# Reading a minibinder's interface with a PemK/MazF family toxin

The starting design is a 68-residue minibinder that lays its first and third helices against a type II toxin-antitoxin system PemK/MazF family toxin from Bacteroidota. All structures and binding effects described here are computed, not measured.

Target sequence: MKVQQKDIIELNYELPNGRFKAHPALVISNSNVLETEDIFYAVMISSNPMNEEFNFELENSMLTKPLSKKSFIKCQLIQSYTADEVVSKISSLNQMTFEKVLKKIFETVFKAI

Starting binder: SKERLKEFVKELNRLSARLAEEVNQGKISLEEAKRRLREFVERWPDVPFFEFQLGFYEYFLKYGKDLQ

A model of the two together, with the target as the first chain:
């Protein structure tokens, strides 16, 4: 399934018993990467508020469709994924909020201390 | 190759999810999970995978409880 930057998608997550669970994530790769590479980068989303220093809180006004639970972008949880791991698109983030998320990721994960 | 890289990423994601669950359940330590993750990466010497990318997966093991 093709994805776009700022999409909120569900990814296949394999449980130890061999069953699958869908888990939400925000696509952060730009159109150049998405069109030319088979791998894209996403940051995980969860309703769990733990480790709040890494959390970006999502509000309904930031989303094209509301999420079923109060959710946080887990800015330290970035991984690479393939299109085969994508179950569905469930929402997307507006541009202004996406830029704030990138700033938080930079400040919490990449900025030199 | 592109097909090889895709296979590596899918298998790495499957492994990291399983290891994170085992750490959360107390079946293995975080350090043991990191060791197994590194050993897996080392079995794929033809795939370009950099140390900073491995660090993201180690964060996933450490903070996997946040995904519950």
């Amino acid at each position: 399934m093709k994805v776009q930057q700022k999409d909120i998608i569900e990814l296949n997550y394999e449980l130890p018993n061999g069953r699958f669970k869908a888990h939400p994530a925000l696509v952060i790769s730009n159109s150049n990467v998405l069109e030319t590479e088979d791998i894209f980068y996403a940051v995980m989303i969860s309703s769990n508020p733990m480790n709040e220093e890494f959390n970006f809180e999502l509000e309904n006004s930031m989303l094209t469709k509301p999420l079923s639970k109060k959710s946080f972008i887990k800015c330290q949880l970035i991984q690479s994924y393939t299109a085969d791991e994508v179950v569905s698109k469930i929402s997307s983030l507006n541009q202004m909020t996406f830029e704030k998320v990138l700033k938080k990721i930079f400040e919490t994960v990449f900025k030199a201390i | 190759s592109k097909e090889r890289l895709k296979e590596f990423v899918k298998e790495l994601n499957r492994l990291s999810a399983r290891l994170a669950e085992e750490v959360n359940q107390g079946k293995i330590s975080l350090e043991e999970a990191k060791r197994r993750l590194r050993e897996f990466v080392e079995r794929w010497p033809d795939v370009p995978f950099f140390e900073f990318q491995l660090g993201f997966y180690e964060y996933f093991l450490k903070y996997g409880k946040d995904l519950q």

Helix 1 runs across the target's Ile39, Ser80 and Glu85 toward Pro16. Helix 3 covers the target's Leu77 to Gln79 and ends near its Asn51 and Lys74. Each variant is made from, and compared with, the parent sequence, meaning the best design so far.

## 1. D66I

How does the D66I variant stack up against the parent sequence on binding?

It is predicted to fall behind. In helix 3, the binder's Asp66 forms a salt bridge with target Lys74 and a hydrogen bond with target Asn51. Isoleucine can supply neither, a plausible cause, though the variant cannot be placed reliably on the target. Asp66 stays.

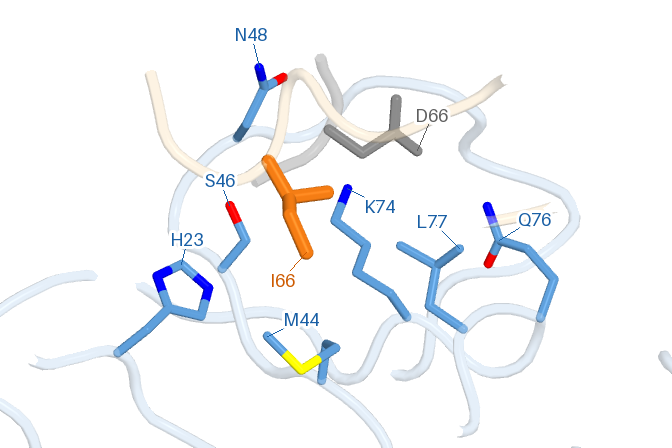
D66I is shown with the old side chain in gray, the new one in orange, and target residues including Ser46, Lys74 and Gln76 in blue. Dashes in these pictures mark polar contacts in a single prediction; only those that persist from model to model count as bonds in the text.

## 2. L5S/K6G/K10R/Q53R

Does L5S/K6G/K10R/Q53R favour binding or disfavour it?

It strongly disfavours it in the prediction, and the set is dropped. In helix 1, Leu5 originally rests on target Ile39, Lys6 lies against target Asp38 and Thr82, and Lys10 pairs with target Asp84. Gln53, in helix 3, only grazes target Tyr41.

No trustworthy pose emerges for the variant. Serine and glycine offer less packing surface, and glycine may loosen the helix, but no single substitution can be blamed.

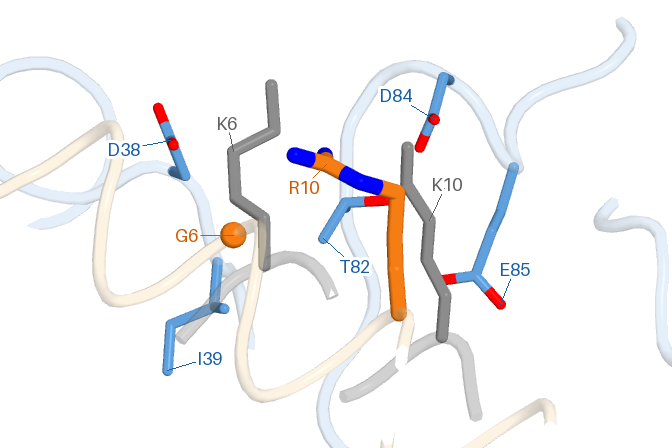
K6G and K10R appear with target Asp38, Ile39, Thr82, Asp84 and Glu85.

## 3. D66Q

How does the D66Q variant bind compared with the parent sequence?

It is predicted to bind more weakly, so aspartate remains. The binder's Gln66 keeps a backbone hydrogen bond to target Ser46 and still bonds to target Asn51, but the salt bridge to target Lys74 becomes an ordinary hydrogen bond. Binder Lys65 also loses its backbone bond to target Asn48. Polarity alone seems a poor replacement for a short, charged side chain.

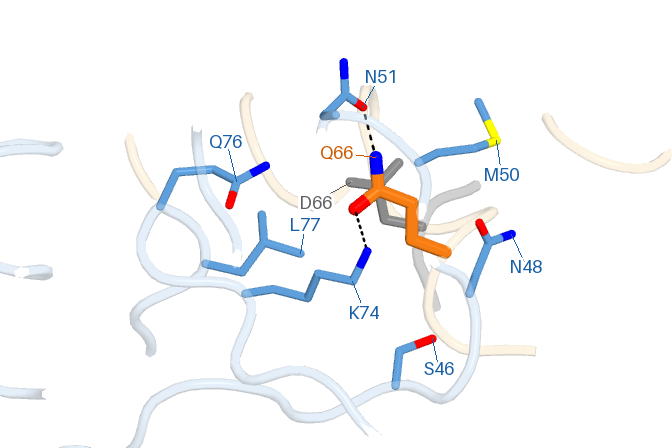
D66Q is drawn among target Ser46, Asn48, Asn51 and Lys74.

## 4. A17R

What happens to binding when the binder carries A17R?

Predicted binding improves, and A17R is carried forward. Ala17 in helix 1 simply rests against target Tyr13. Arginine preserves that contact and adds a hydrogen bond to the backbone of target Glu14, so its reach and hydrogen-bond donors probably help. Farther along the helix, binder Lys6 gains a salt bridge with target Asp38.

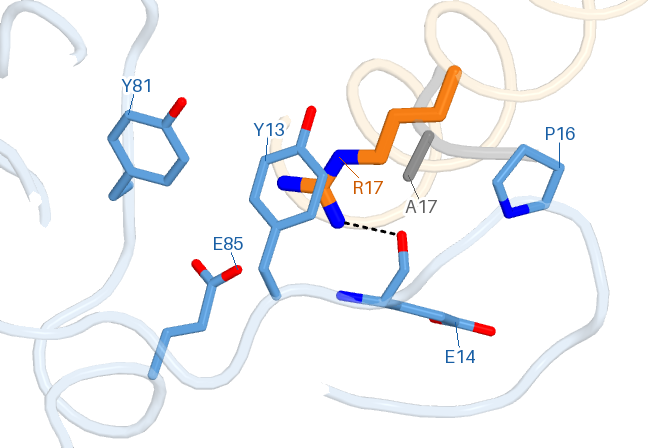
A17R is shown beside target Tyr13, Glu14, Tyr81 and Glu85.

## 5. G64S

Can the G64S variant out-bind the parent sequence?

Yes, it is predicted to, and serine is kept. Gly64 in helix 3 only brushes target Leu77, and serine makes no lasting target contact, so direct contacts do not explain the gain. Replacing flexible glycine may steady the helix end, where binder Lys65 gains a backbone bond to target Asn48 and binder Asp66 settles against target Met50 and Asn51, although other hydrogen bonds disappear.

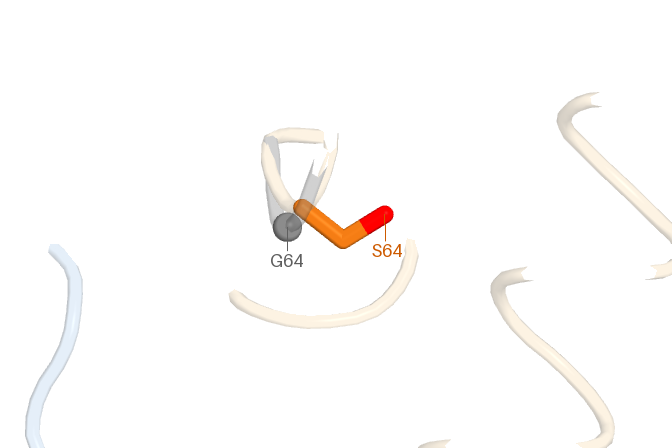
G64S is shown with no target residue close enough to draw.

## 6. Q68L

Where does the Q68L variant stand against the parent sequence?

Its computed binding is far behind, so Gln68 stays. This last binder residue originally bonds through its backbone to target Asn48. Leucine instead lies against target Tyr13, with a backbone bond to target Lys21, while binder Arg17 loses its bond to target Glu14. The hydrophobic side chain may draw the tail into a less useful position.

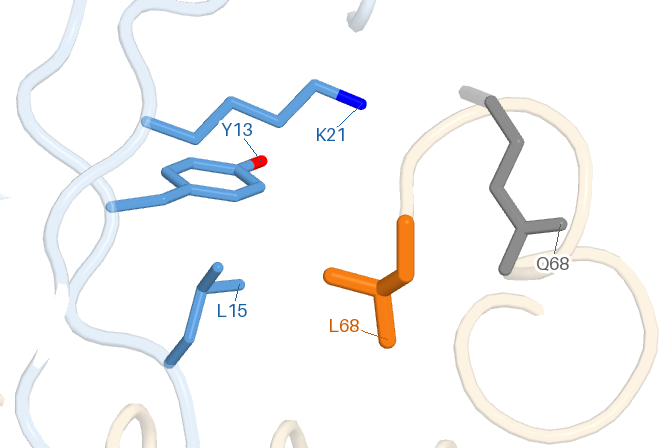
Q68L appears near target Tyr13, Leu15 and Lys21, with the old binder laid onto the new pose.

## 7. Y63I

Is Y63I favourable or unfavourable for binding?

It is predicted to be highly unfavourable and is discarded. Tyr63 in helix 3 nestles against the target's Asn51, Phe54 and Gln76, whereas the variant has no dependable pose. A shorter, branched side chain probably cannot cover the surface that the aromatic ring spans.

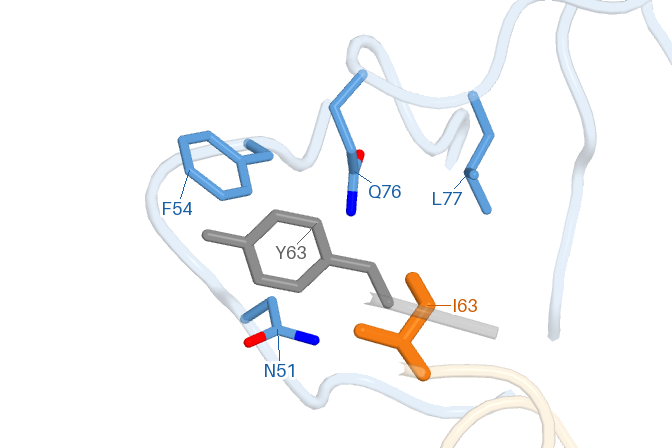
Y63I is drawn with target Asn51, Phe54, Gln76 and Leu77.

## 8. L5T/E21D/F56N/Y59N

How tightly does the L5T/E21D/F56N/Y59N variant bind relative to the parent sequence?

It is modelled to bind more tightly, and all four substitutions are adopted. In helix 1, Thr5 only skims target Ile39, where leucine packed, and Asp21 keeps glutamate's contact with target Pro16. In helix 3, Asn56 retains target Ile78 but gives up target Phe110, while Asn59 merely brushes the target's Gln76 and Val109, which tyrosine covered.

Binder Phe52 now meets target Phe110. Smaller side chains may let the helices seat differently, but their individual effects cannot be separated.

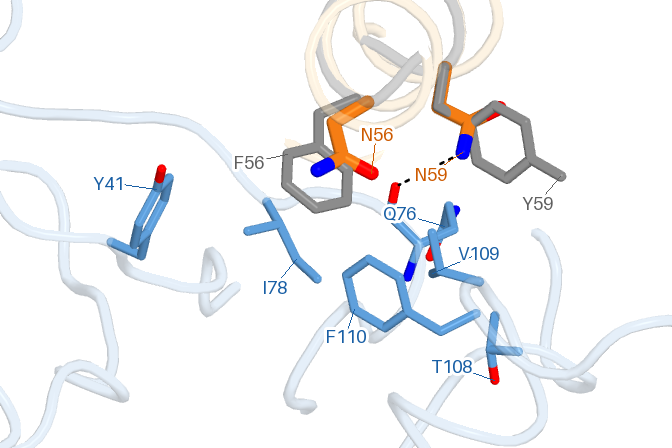
F56N and Y59N appear with target Gln76, Ile78, Val109 and Phe110.

## 9. N13Y

What becomes of binding with N13Y?

It is expected to deteriorate sharply, so asparagine stays. Asn13 in helix 1 hydrogen-bonds to the backbone of Ser80 in a target strand. Tyrosine trades this for a bond to the backbone of target Asn12 and packing against target Tyr81 and Glu85. The new contacts apparently cannot replace the small amide's fit against the strand.

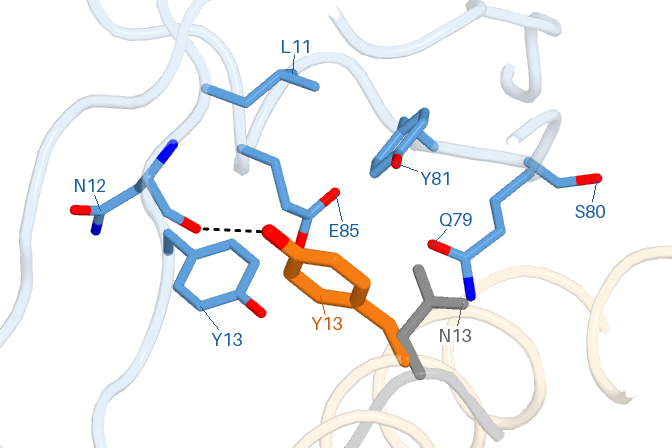
N13Y is shown among target Asn12, Ser80, Tyr81 and Glu85.

## 10. N13F

Can the N13F variant bind more tightly than the parent sequence?

No, it falls far short in the prediction and is set aside. Phenylalanine contacts the target's Asn12, Tyr13, Tyr81 and Glu85 but cannot make asparagine's bond to target Ser80. The binder's Arg14 and Arg17 also lose their links to target Glu14. Extra packing again seems a poor trade for a well-placed hydrogen bond.

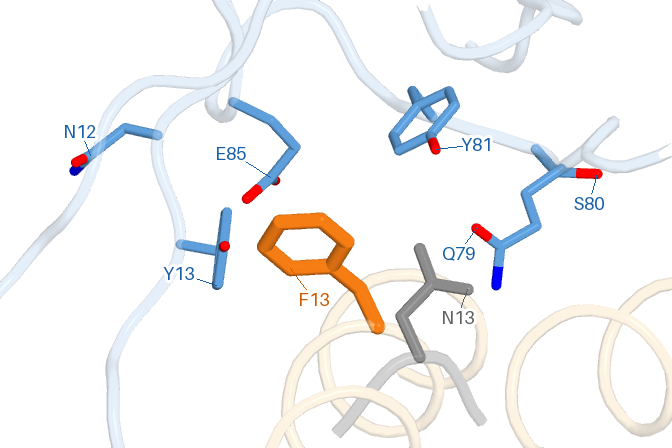
N13F is drawn beside target Asn12, Tyr13, Ser80 and Tyr81.

## 11. D66W

How does the D66W variant measure up to the parent sequence?

It trails in predicted binding and is not kept. Tryptophan still lies against target Met50 and Asn51, but loses aspartate's salt bridge to target Lys74 and hydrogen bonds to target Ser46, Asn51 and Gln76. Isoleucine, glutamine and tryptophan all remove the negative charge, suggesting that it matters here.

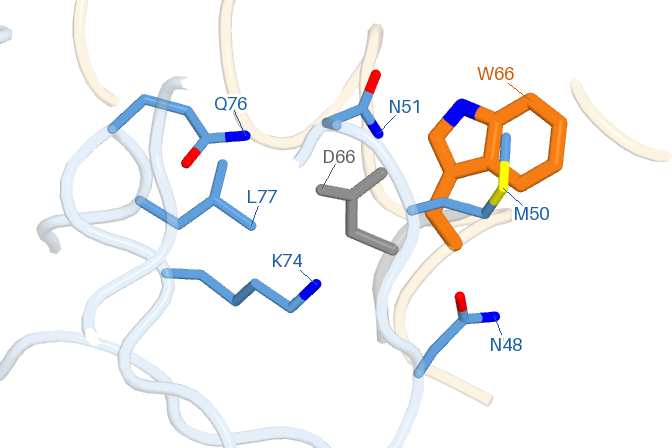
D66W appears with target Met50, Asn51, Lys74 and Gln76.

## 12. R17Y

Does R17Y help binding or hinder it?

It greatly hinders modelled binding, so arginine remains. In this parent sequence, binder Arg17 bonds to the backbone of target Glu14 and forms a salt bridge with target Glu85. Tyrosine keeps the contact with target Tyr13 and bonds to target His23, but forfeits both of those polar links. Binder Arg14 also loses its salt bridge to target Glu14. This acidic patch appears to suit a flexible, positive side chain.

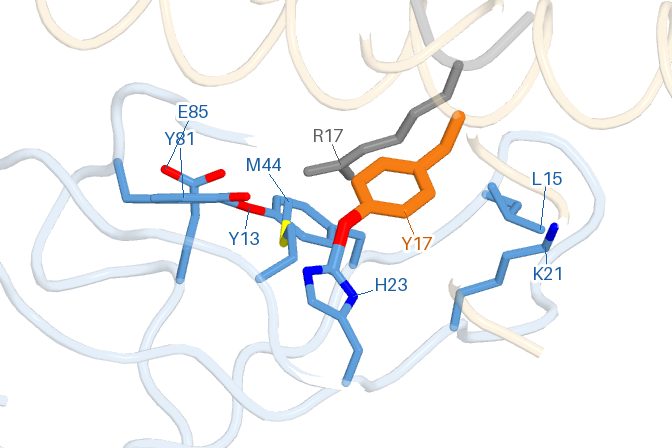
R17Y is shown near target Tyr13, His23, Tyr81 and Glu85.

## 13. F50N

How does binding by the F50N variant compare with that of the parent sequence?

It is predicted to be tighter, and F50N is carried forward. Neither phenylalanine nor asparagine at this helix 3 position holds a steady contact with the target, and the interface gains nothing elsewhere. The contacts leave this result unexplained.

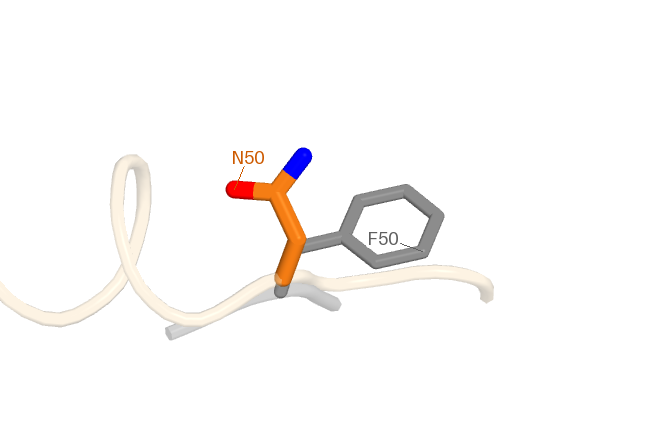
F50N is shown without target residues, as none lies close enough.

## 14. N59Q

What happens to binding when the binder carries N59Q?

Predicted binding stays about level, and Asn59 is retained. This helix 3 residue lightly touches the target's Gln76, Leu77 and Val109, and glutamine grazes only the first two. Lengthening the amide seems to add nothing useful.

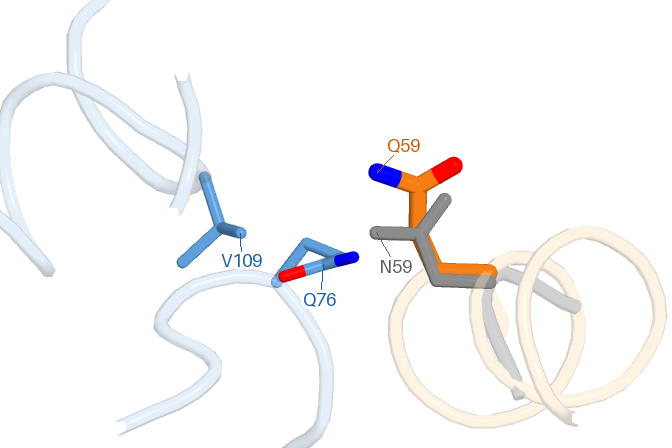
N59Q is drawn with target Gln76 and Val109.

## 15. F60Y

Can the F60Y variant out-bind the parent sequence?

Yes, according to the prediction, and tyrosine is adopted. Phe60 in helix 3 rests against the target's Tyr13, Leu77 and Gln79. Tyrosine exchanges that packing for a hydrogen bond to target Tyr13, so its added hydroxyl plausibly helps. Shifts elsewhere may contribute: binder Arg17 gains a bond to target Tyr81, and binder Gln53 switches its bond from target Tyr41 to Ser80.

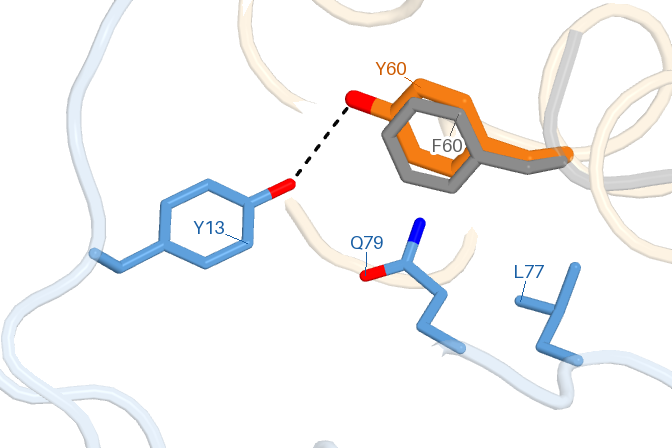
F60Y appears beside target Tyr13, Leu77 and Gln79.

## 16. N13L

How does the N13L variant stack up against the parent sequence?

It lands far behind in computed binding and is rejected. Leucine touches target Gln79 and Tyr81 but loses the bond to the target's Ser80 backbone, while binder Arg17 loses its bonds to target Glu14 and Tyr81. Because leucine is close to asparagine in size, the missing amide explains all three substitutions here better than bulk alone.

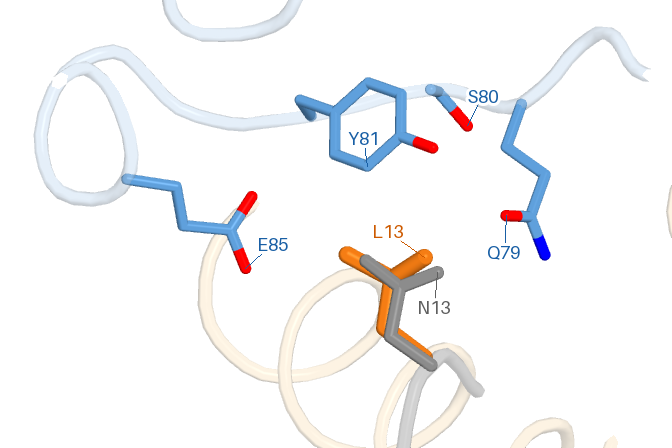
N13L is shown with target Gln79, Ser80, Tyr81 and Glu85.

## What the target wants from a binder

The best design carries L5T/A17R/E21D/F50N/F56N/Y59N/F60Y/G64S. It is predicted to bind far better than the starting design, with a confidently modelled interface.

Final binder: SKERTKEFVKELNRLSRRLADEVNQGKISLEEAKRRLREFVERWPDVPFNEFQLGNYENYLKYSKDLQ

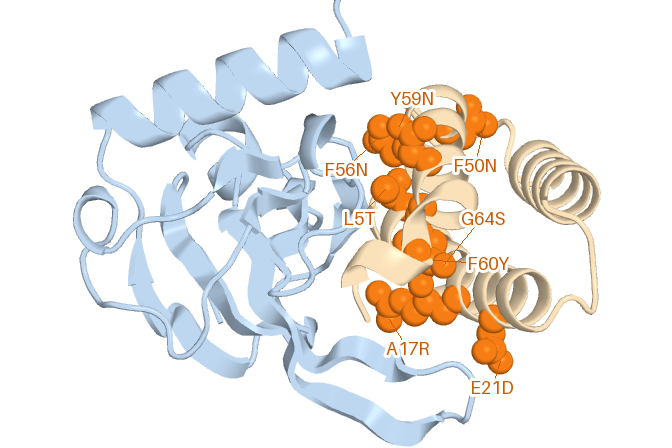
The whole final complex shows the target in pale blue, the binder in pale orange, and side chains that differ from the start as orange spheres.

On helix 1, the predictions favour polar side chains that reach the target's backbone: a compact asparagine at position 13 for target Ser80, and a long, positive arginine at 17 for target Glu14. The binder's Lys10 and Arg14 add salt bridges to target Asp84 and Glu14, though neither is tested alone.

On helix 3, they favour tyrosine at 60 to bond with target Tyr13, an aromatic ring at 63 against target Asn51, Phe54 and Gln76, and aspartate at 66 to pair with target Lys74. Asparagine at 50 and serine at 64 seem to help indirectly, while smaller polar residues at 5, 21, 56 and 59 are supported only as a group.

The predictions argue against aromatic or hydrophobic replacements at binder position 13, tyrosine at 17, isoleucine at 63, neutral residues at 66 and leucine at 68. On this target, new packing is generally not expected to repay the loss of a well-placed hydrogen bond or salt bridge.